Substitutions in an antibody Fv designed against an HPr family protein

The target is an HPr family phosphocarrier protein from Candidatus Poseidoniia: MAVENLVTVTNPVGLHARPVAQIVELARSLEVVITINKGETVGHGHSTLSMLAMGVVTGDEVVVRATGKDAEIAVQEVLAVLTSREPS

The starting Fv, numbered sequentially along each chain, is: VH: EVQLVESGGGLVQPGGSLRLSCVASGFTIRRYQMNWVRQAPGKGLEWLSYIGLIDIIKYYADSVKGRFTISRDNAKNSMYLQMNSLRAEDTAVYYCVRVLRYFFSGGLPENHISWGQGTLVTVSS VL: DIVMTQSPLSLPVTPGEPASISCRSSQSLLQSRYNNLDWYLQKPGQSPQLLIYLASNRESGVPDRFSGSGSGTDFTLKISRVEAEDVGVYYCMQPFPQLTFGQGTRLEIK

Structure prediction before any mutation:
């Protein structure tokens, strides 16, 4: 089952090291494959380097996609990471 | 049926500590995002904290950061809010809240929001 | 940060008359084709209960005298004929990313 959602990134650091680490660990902990798209640029949820290389910053619009058993809750969690206004 | 039941509220002196519990039924808390929201007497709703699907994803409102800690115990299907260094302005009813919304499932998104009934915390000398 | 601003904050209404509550957000709440804005009613002594989700959809069991409209940053909740049971505080809320609430609008029978 494929799930996707469009979101404006409001995380003050964008898709930087800490949000990326959170998404990578999420992808490892759930039965899911996660991707993030900024236009034609794709970041893979299992790959720190691919996500950092996207250059996603605060204010960008991205599409979060997931497939697998946990796809629904994974998308919702990635949206929370991308839109959190509190750096943890 | 999804239910959330808060407990652990009471009267505490300023500077004191209190641990609130939220027991979930009808779903497994291990795999769900959870929130704490409070409401001071006569005031509006204030989001306090979020715990994600993994323990490294936790967020706090500035008003409680450094004093409150969200956690969960999967064996007890429960979420907690440890409140330290309590102040008079922390007096409120505290709610645990599950929010589930999902936009690309076809038709209207699933929209399941569950609130507990709340537990009162009073911080007074 | 998203700021949700309600107007009015106090709304005395004669029974049987219409009521209207405005909510403005500091950022667009439009996502795909949906406006991610909910309306809650908190009746005296109760926890908040969902009335309207995604700007305009009534939750199951909510009377059809309640309606929501708006798009982007500007939203309105309307009650076509206010009844005594409608007394309470109305909140607009965006449920994602973090829960963000308006200040509340206290509806009272005058």
């Amino acid at each position: 089952m494929a799930v996707e959602n469009l979101v404006t990134v409001t995380n003050p650091v964008g898709l930087h090291a800490r949000p990326v680490a959170q998404i990578v660990e999420l992808a490892r902990s759930l039965e899911v494959v996660i991707t993030i798209n900024k236009g034609e640029t794709v970041g893979h949820g299992h790959s720190t380097l691919s996500m950092l290389a996207m250059g996603v910053v605060t204010g960008d619009e991205v599409v979060v996609r997931a497939t697998g058993k946990d796809a629904e809750i994974a998308v919702q969690e990635v949206l929370a990471v991308l839109t959190s206004r509190e750096p943890s | 049926e999804v239910q959330l039941v808060e407990s652990g509220g009471g009267l505490v002196q300023p500077g004191g500590s209190l641990r609130l519990s939220c027991v979930a039924s009808g779903f497994t808390i291990r795999r769900y995002q959870m929130n704490w929201v409070r409401q001071a007497p006569g005031k509006g709703l204030e989001w306090l904290s979020y715990i994600g699907l993994i323990d490294i994803i936790k967020y706090y409102a500035d008003s409680v950061k450094g004093r409150f800690t969200i956690s969960r115990d999967n064996a007890k299907n429960s979420m907690y809010l440890q409140m330290n260094s309590l102040r008079a302005e922390d007096t409120a009813v505290y709610y645990c809240v599950r929010v589930l919304r999902y936009f690309f499932s076809g038709g209207l998104p699933e929209n399941h929001i569950s609130w507990g009934q709340g537990t009162l915390v009073t911080v007074s000398s | 940060d998203i700021v949700m601003t309600q107007s009015p904050l106090s709304l005395p209404v004669t029974p049987g008359e219409p009521a209207s509550i405005s909510c403005r957000s500091s950022q667009s709440l439009l996502q795909s084709r949906y406006n991610n804005l909910d309306w809650y009613l908190q009746k005296p002594g109760q926890s908040p209960q969902l009335l309207i989700y995604l700007a305009s959809n009534r939750e199951s069991g909510v009377p059809d005298r309640f309606s929501g409209s708006g798009s982007g940053t500007d939203f309105t909740l309307k009650i076509s004929r206010v009844e005594a049971e409608d007394v309470g505080v109305y909140y607009c809320m965006q449920p994602f990313p973090q829960l963000t609430f308006g200040q509340g609008t206290r509806l009272e029978i005058k």

All structures here are computed rather than measured, so every effect on binding should be read as a prediction.

The first candidate, heavy K58->A, scores far below the starting design, which remains the parent sequence. K58, in CDR-H2, only grazes target E86 and S88, yet with alanine the model finds no reliable placement for the Fv. A positive charge near E86 may help, although such slight contacts hardly explain so large a loss.

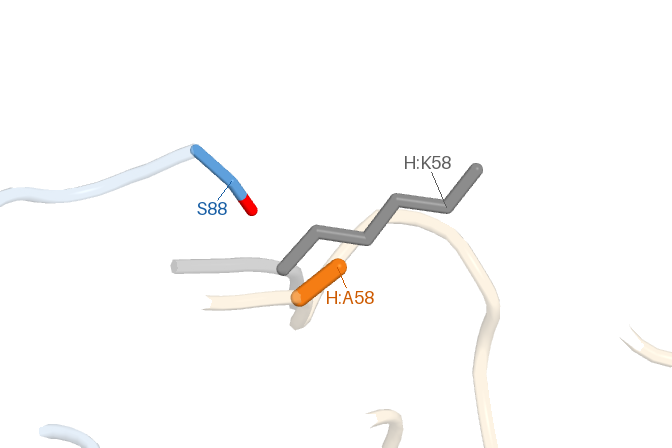
Heavy K58->A is shown near target S88, with the old side chain in gray, the new one in orange and the target in blue. These views use one predicted model apiece and draw its polar contacts as dashes; some don't hold up in repeat predictions, and the text doesn't count them.

Light Q98->P scores above the parent sequence and replaces it. The CDR-L3 glutamine only brushes target S84, R85 and E86, whereas proline rests against R85. Neighboring light P97 gains a backbone-to-backbone hydrogen bond with R85, and light S32 gains a hydrogen bond to target N5, while heavy I57 loses target V81 and heavy Y60 loses its backbone bond to E86. Proline restricts the backbone and may hold the loop in a shape that suits R85.

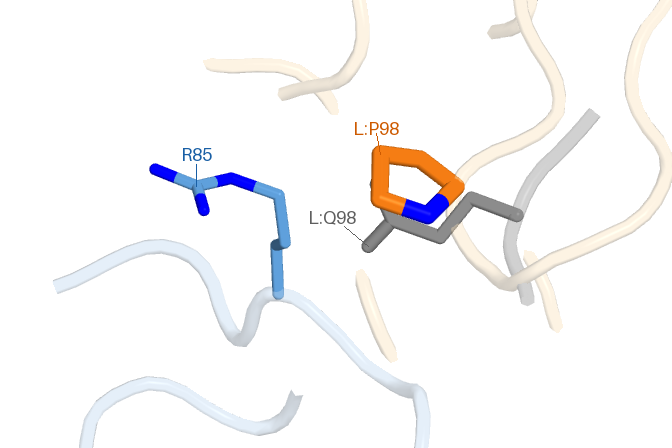
Light Q98->P is shown beside target R85, with the old binder laid onto the new pose.

With heavy F104->K + light S32->V, the candidate scores level with the parent sequence and is not kept. In CDR-H3, F104 lies against target E72, but lysine makes no lasting contact despite its complementary charge. In CDR-L1, S32 hydrogen-bonds to target N5 and the backbone of L6, while valine instead packs against L6 and V7. Light P97 also loses target A80. Nonpolar contact may compensate for the lost bonds, but the two effects cannot be separated.

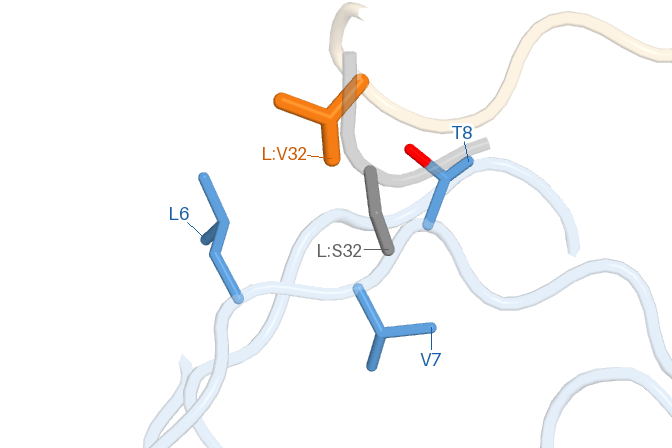
Light S32->V is shown with target L6, V7 and T8, the old binder laid onto the new pose.

Heavy L100->M + heavy Y102->I scores above the parent sequence, and both CDR-H3 substitutions are carried forward. L100 touches target Q76, and the longer, flexible methionine reaches I73 as well. Y102 covers target E72 and Q76, while isoleucine keeps only E72. Elsewhere, hydrogen bonds form from heavy R30 to the backbone of target S29 and from the heavy I56 backbone to target Q22, and light F96 gains contact with target L79. The pair probably fits the helix better, though neither substitution can be credited alone.

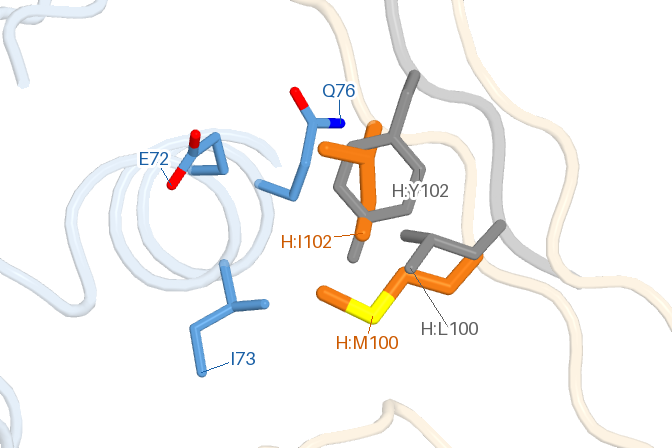
Heavy L100->M + heavy Y102->I is shown against target E72, I73 and Q76.

The candidate heavy R31->V + heavy Y50->S scores far below the parent sequence. R31, in CDR-H1, forms a salt bridge with target D70 and leans on I73, while Y50, in CDR-H2, hydrogen-bonds to target E77. After the change, no dependable complex is predicted. Valine has no charge and serine has little reach, so the loss of either polar link, or both, could be responsible.

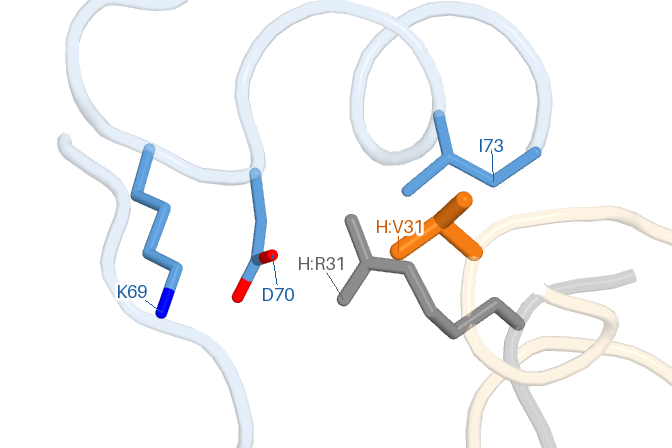
Heavy R31->V is shown near target K69, D70 and I73.

Light Y34->H scores above the parent sequence and becomes the new one. Neither residue at this CDR-L1 position touches the target consistently, and the only other difference in contacts is that heavy F103 leaves target Q76. The contacts do not explain the gain, which may be an indirect effect on loop shape.

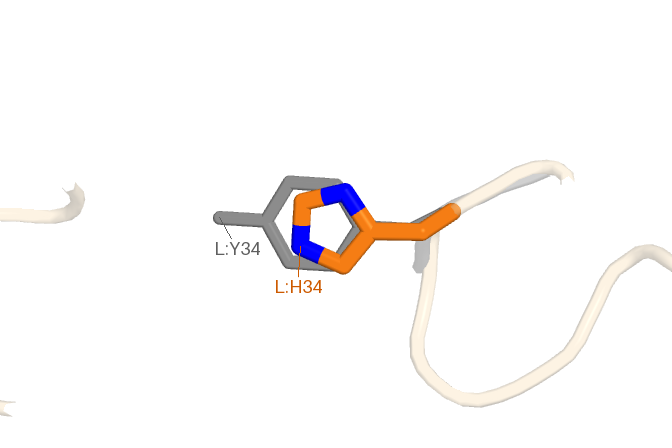
Light Y34->H is shown, with no target residue close enough to be drawn.

Changing heavy F104->S gives a candidate that scores below the parent sequence. Serine preserves contact with target E72 and adds a hydrogen bond to it. Heavy I54 gains target S29, but the heavy I56 backbone loses its bond to Q22. An exposed hydrogen bond competes with water and may be worth less than the ring it replaces, although the earlier pair containing lysine shows that the ring is not always needed.

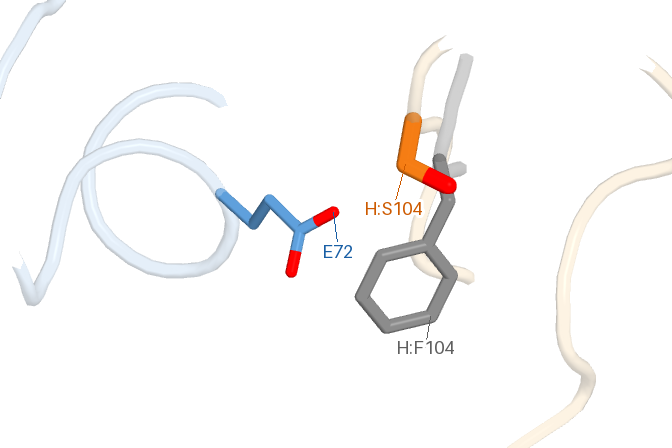
Heavy F104->S is shown beside target E72.

Heavy Y59->E scores far below the parent sequence. The CDR-H2 tyrosine lies against target S84 and E86, and with glutamate the binding arrangement becomes uncertain. The substitution removes a broad packing surface and brings a negative charge near E86, and either could account for the result.

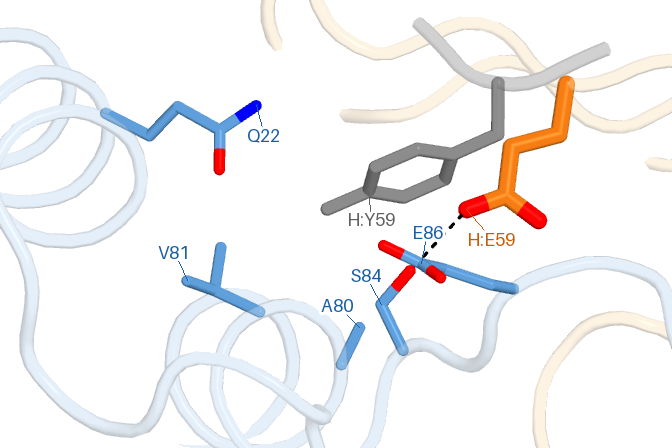
Heavy Y59->E is shown with target Q22, A80, V81, S84 and E86.

Heavy R101->I likewise yields a candidate that scores far below the parent sequence. R101, in CDR-H3, hydrogen-bonds through its backbone to target Q76, which isoleucine only skims. Heavy F103 gains a backbone bond to target N5 and contact with L79. However, heavy Q33 loses its bond to the Q76 backbone, heavy Y50 its bond to E77, and heavy L53 its contact with target L26. The branched side chain may reshape the loop and so disturb the center of the interface.

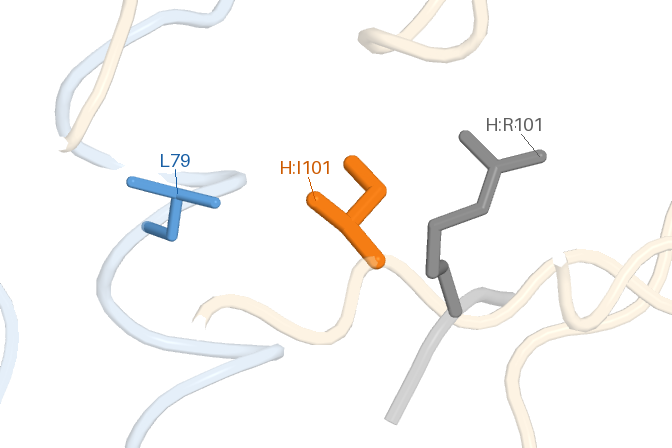
Heavy R101->I is shown near target L79.

With light Q94->R, the candidate scores far below the parent sequence. Q94, in CDR-L3, makes only marginal contact with target R85, and the arginine version has no clearly predicted binding position. Added bulk and a positive charge close to R85 are plausible causes.

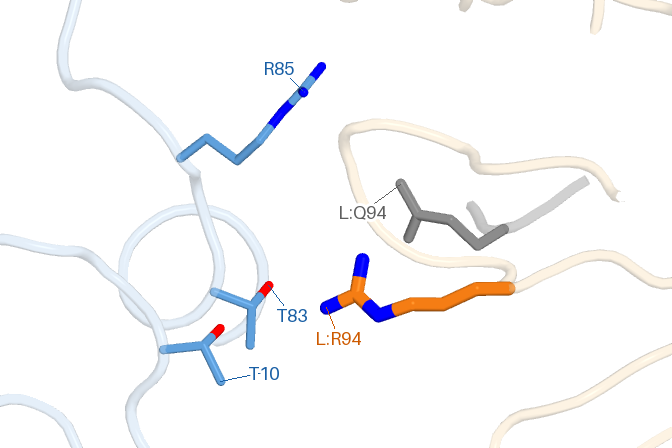
Light Q94->R is shown with target T10, T83 and R85.

Light P98->Y scores far below the parent sequence. Proline sits against target R85, whereas tyrosine gives up that contact and only brushes E86. Light Q31 also loses target L79. Both glutamine and tyrosine fare worse than proline here, which suggests that a compact, constrained residue matters more than side-chain reach.

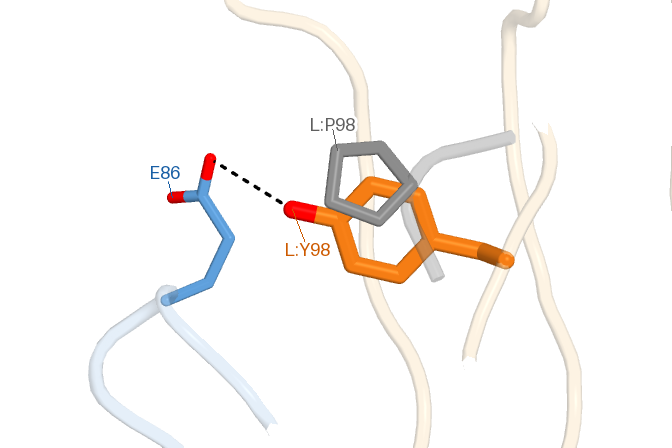
Light P98->Y is shown near target E86, with the old binder laid onto the new pose.

The substitution light F96->K scores far below the parent sequence. The CDR-L3 phenylalanine rests on target L79, and with lysine the model cannot settle on a complex. A charged side chain is probably a poor partner for this leucine, particularly with target R85 nearby.

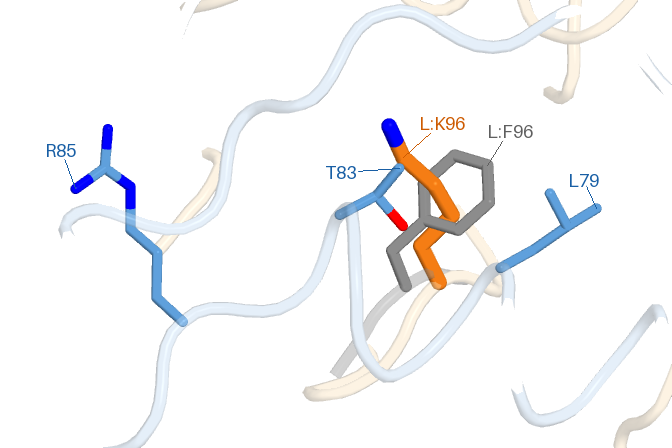
Light F96->K is shown with target L79, T83 and R85.

Heavy R31->K + heavy F104->S scores below the parent sequence. Lysine retains the salt bridge to target D70 and the contact with I73, but comes close to the like charge of target K69. Serine now only grazes target E72. Heavy I54 and I56 gain target S29 and L26 respectively, while I56 loses its backbone bond to Q22 and heavy I57 loses E77. Since heavy F104->S alone gives a comparable decline, the lysine need not be the cause.

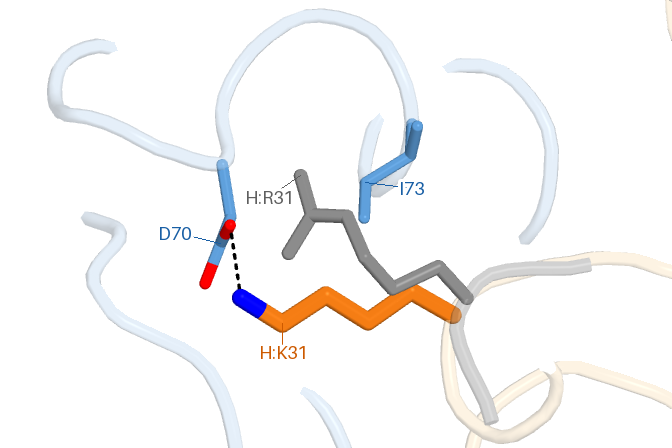
Heavy R31->K is shown beside target D70 and I73.

Heavy I56->F scores about the same as the parent sequence, which stays in place. Both residues at this CDR-H2 position pack against target Q22 and E25 and bond to Q22 through the backbone. The ring also reaches target A21, without evident benefit. This site appears to accept nonpolar side chains of different sizes.

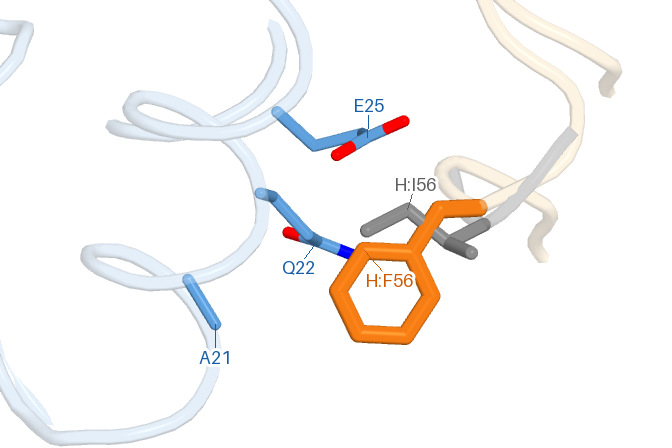
Heavy I56->F is shown against target A21, Q22 and E25.

The pair light S32->G + light F96->L scores on a par with the parent sequence and is not adopted. Glycine gives up the serine's hydrogen bonds to target N5 and L6, keeping only a faint contact with L6. Leucine packs on target L79 as phenylalanine does. Light Q31 loses target V7 and L79, and light P98 loses R85. Both candidates altered at light position 32 hold their ground, suggesting that its hydrogen bonds are dispensable.

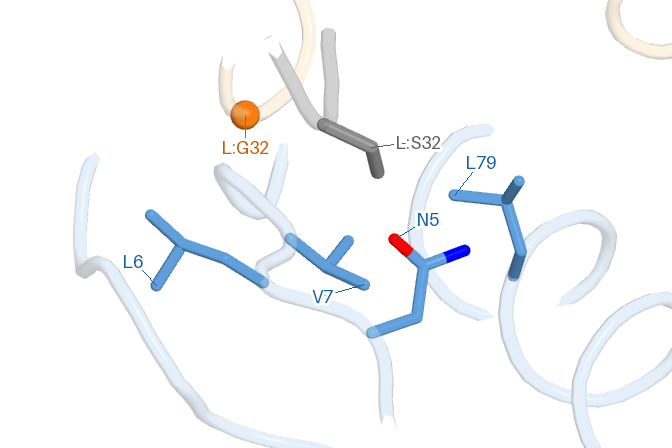
Light S32->G is shown with target N5, L6, V7 and L79.

Heavy Q33->K scores far below the parent sequence. Q33, in CDR-H1, hydrogen-bonds to target E77 and the backbone of Q76, and lysine leaves the Fv without a convincing placement. Although a positive charge might seem suited to E77, the longer side chain probably cannot reproduce the bonding geometry of the amide.

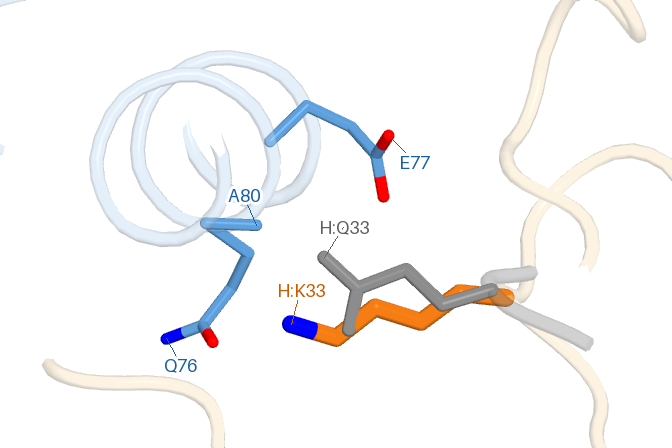
Heavy Q33->K is shown with target Q76, E77 and A80.

Combining heavy R31->K + light F96->L produces a candidate that scores far below the parent sequence. Lysine again holds target D70 and I73, but this time leucine leaves target L79 and only skims R85. Light Q31 also loses L79, heavy I56 loses its backbone bond to target Q22, and heavy I57 loses E77. New contacts, from I56 to target L26 and E77 and from light R33 to target L6, do not compensate. Each substitution does less harm with another partner, so the combination may shift the Fv away from L79.

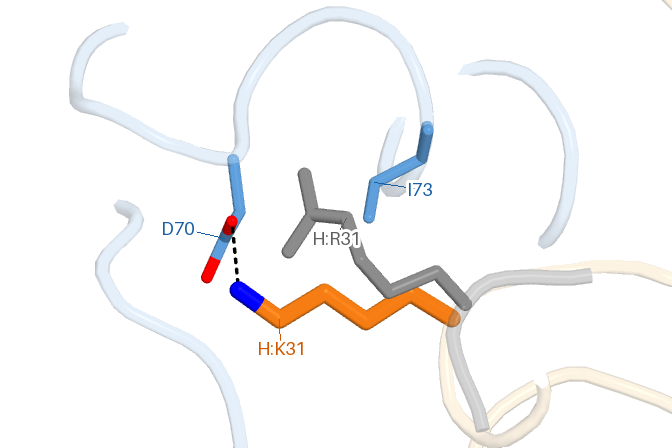
Heavy R31->K is shown with target D70 and I73.

Light P97->D scores far below the parent sequence. This CDR-L3 proline lies on target A80, and with aspartate no trustworthy complex emerges. The substitution probably loosens the loop while placing a charge against a small nonpolar residue.

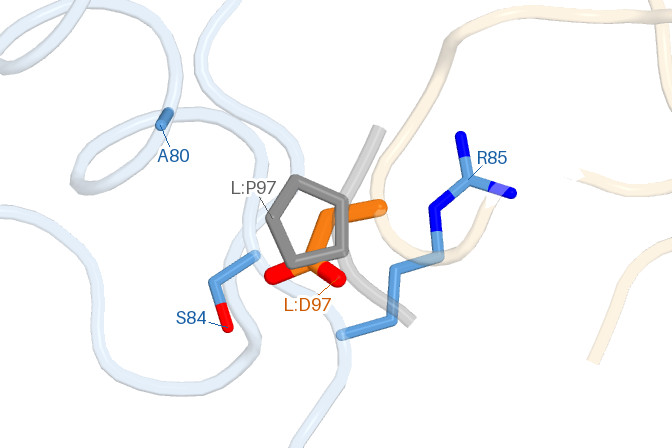
Light P97->D is shown with target A80, S84 and R85.

The best design carries heavy L100->M + heavy Y102->I + light Y34->H + light Q98->P. It scores far above the starting design, and its interface is predicted with confidence.

Its sequence is: VH: EVQLVESGGGLVQPGGSLRLSCVASGFTIRRYQMNWVRQAPGKGLEWLSYIGLIDIIKYYADSVKGRFTISRDNAKNSMYLQMNSLRAEDTAVYYCVRVMRIFFSGGLPENHISWGQGTLVTVSS VL: DIVMTQSPLSLPVTPGEPASISCRSSQSLLQSRHNNLDWYLQKPGQSPQLLIYLASNRESGVPDRFSGSGSGTDFTLKISRVEAEDVGVYYCMQPFPPLTFGQGTRLEIK

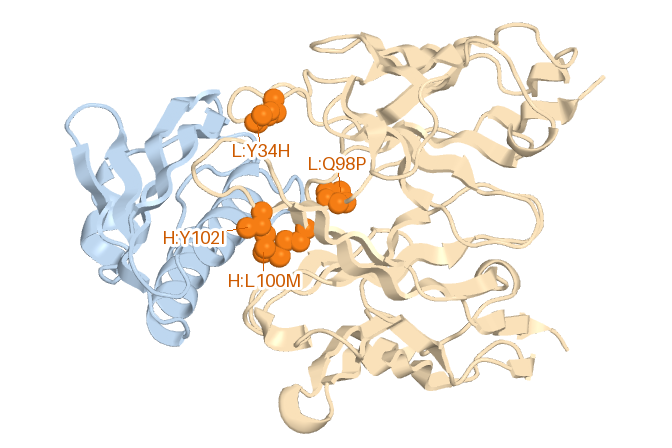
The final complex is shown with the target in pale blue, the binder in pale orange and the side chains that differ from the start as orange spheres.

The predictions favor a binder built around the target helix that carries E72, I73, Q76, E77 and A80. Heavy Q33, Y50 and the backbone of R101 supply its hydrogen bonds, and the results support keeping the neutral amide at 33 and the arginine at 101. Heavy M100 and I102 together provide nonpolar packing, with phenylalanine preferred to serine at heavy 104. Heavy L53, I54, I56 and I57 extend the nonpolar contact to the helix bearing target Q22, E25 and L26.

At the edges, the models favor heavy R31 opposite target D70, and heavy K58, Y59 and K65 around target E86. On the light chain, they favor F96 against target L79, with leucine tolerated in only one of two settings, and prolines at 97 and 98 against target A80 and R85. Histidine is preferred to tyrosine at light 34, while light 32 and heavy 56 allow some variation. The changes predicted to be worth avoiding are new charges at heavy 33 and 59 or light 94, 96 and 97, a bulky ring at light 98, and trimming heavy 58, or heavy 31 and 50 together, to short side chains.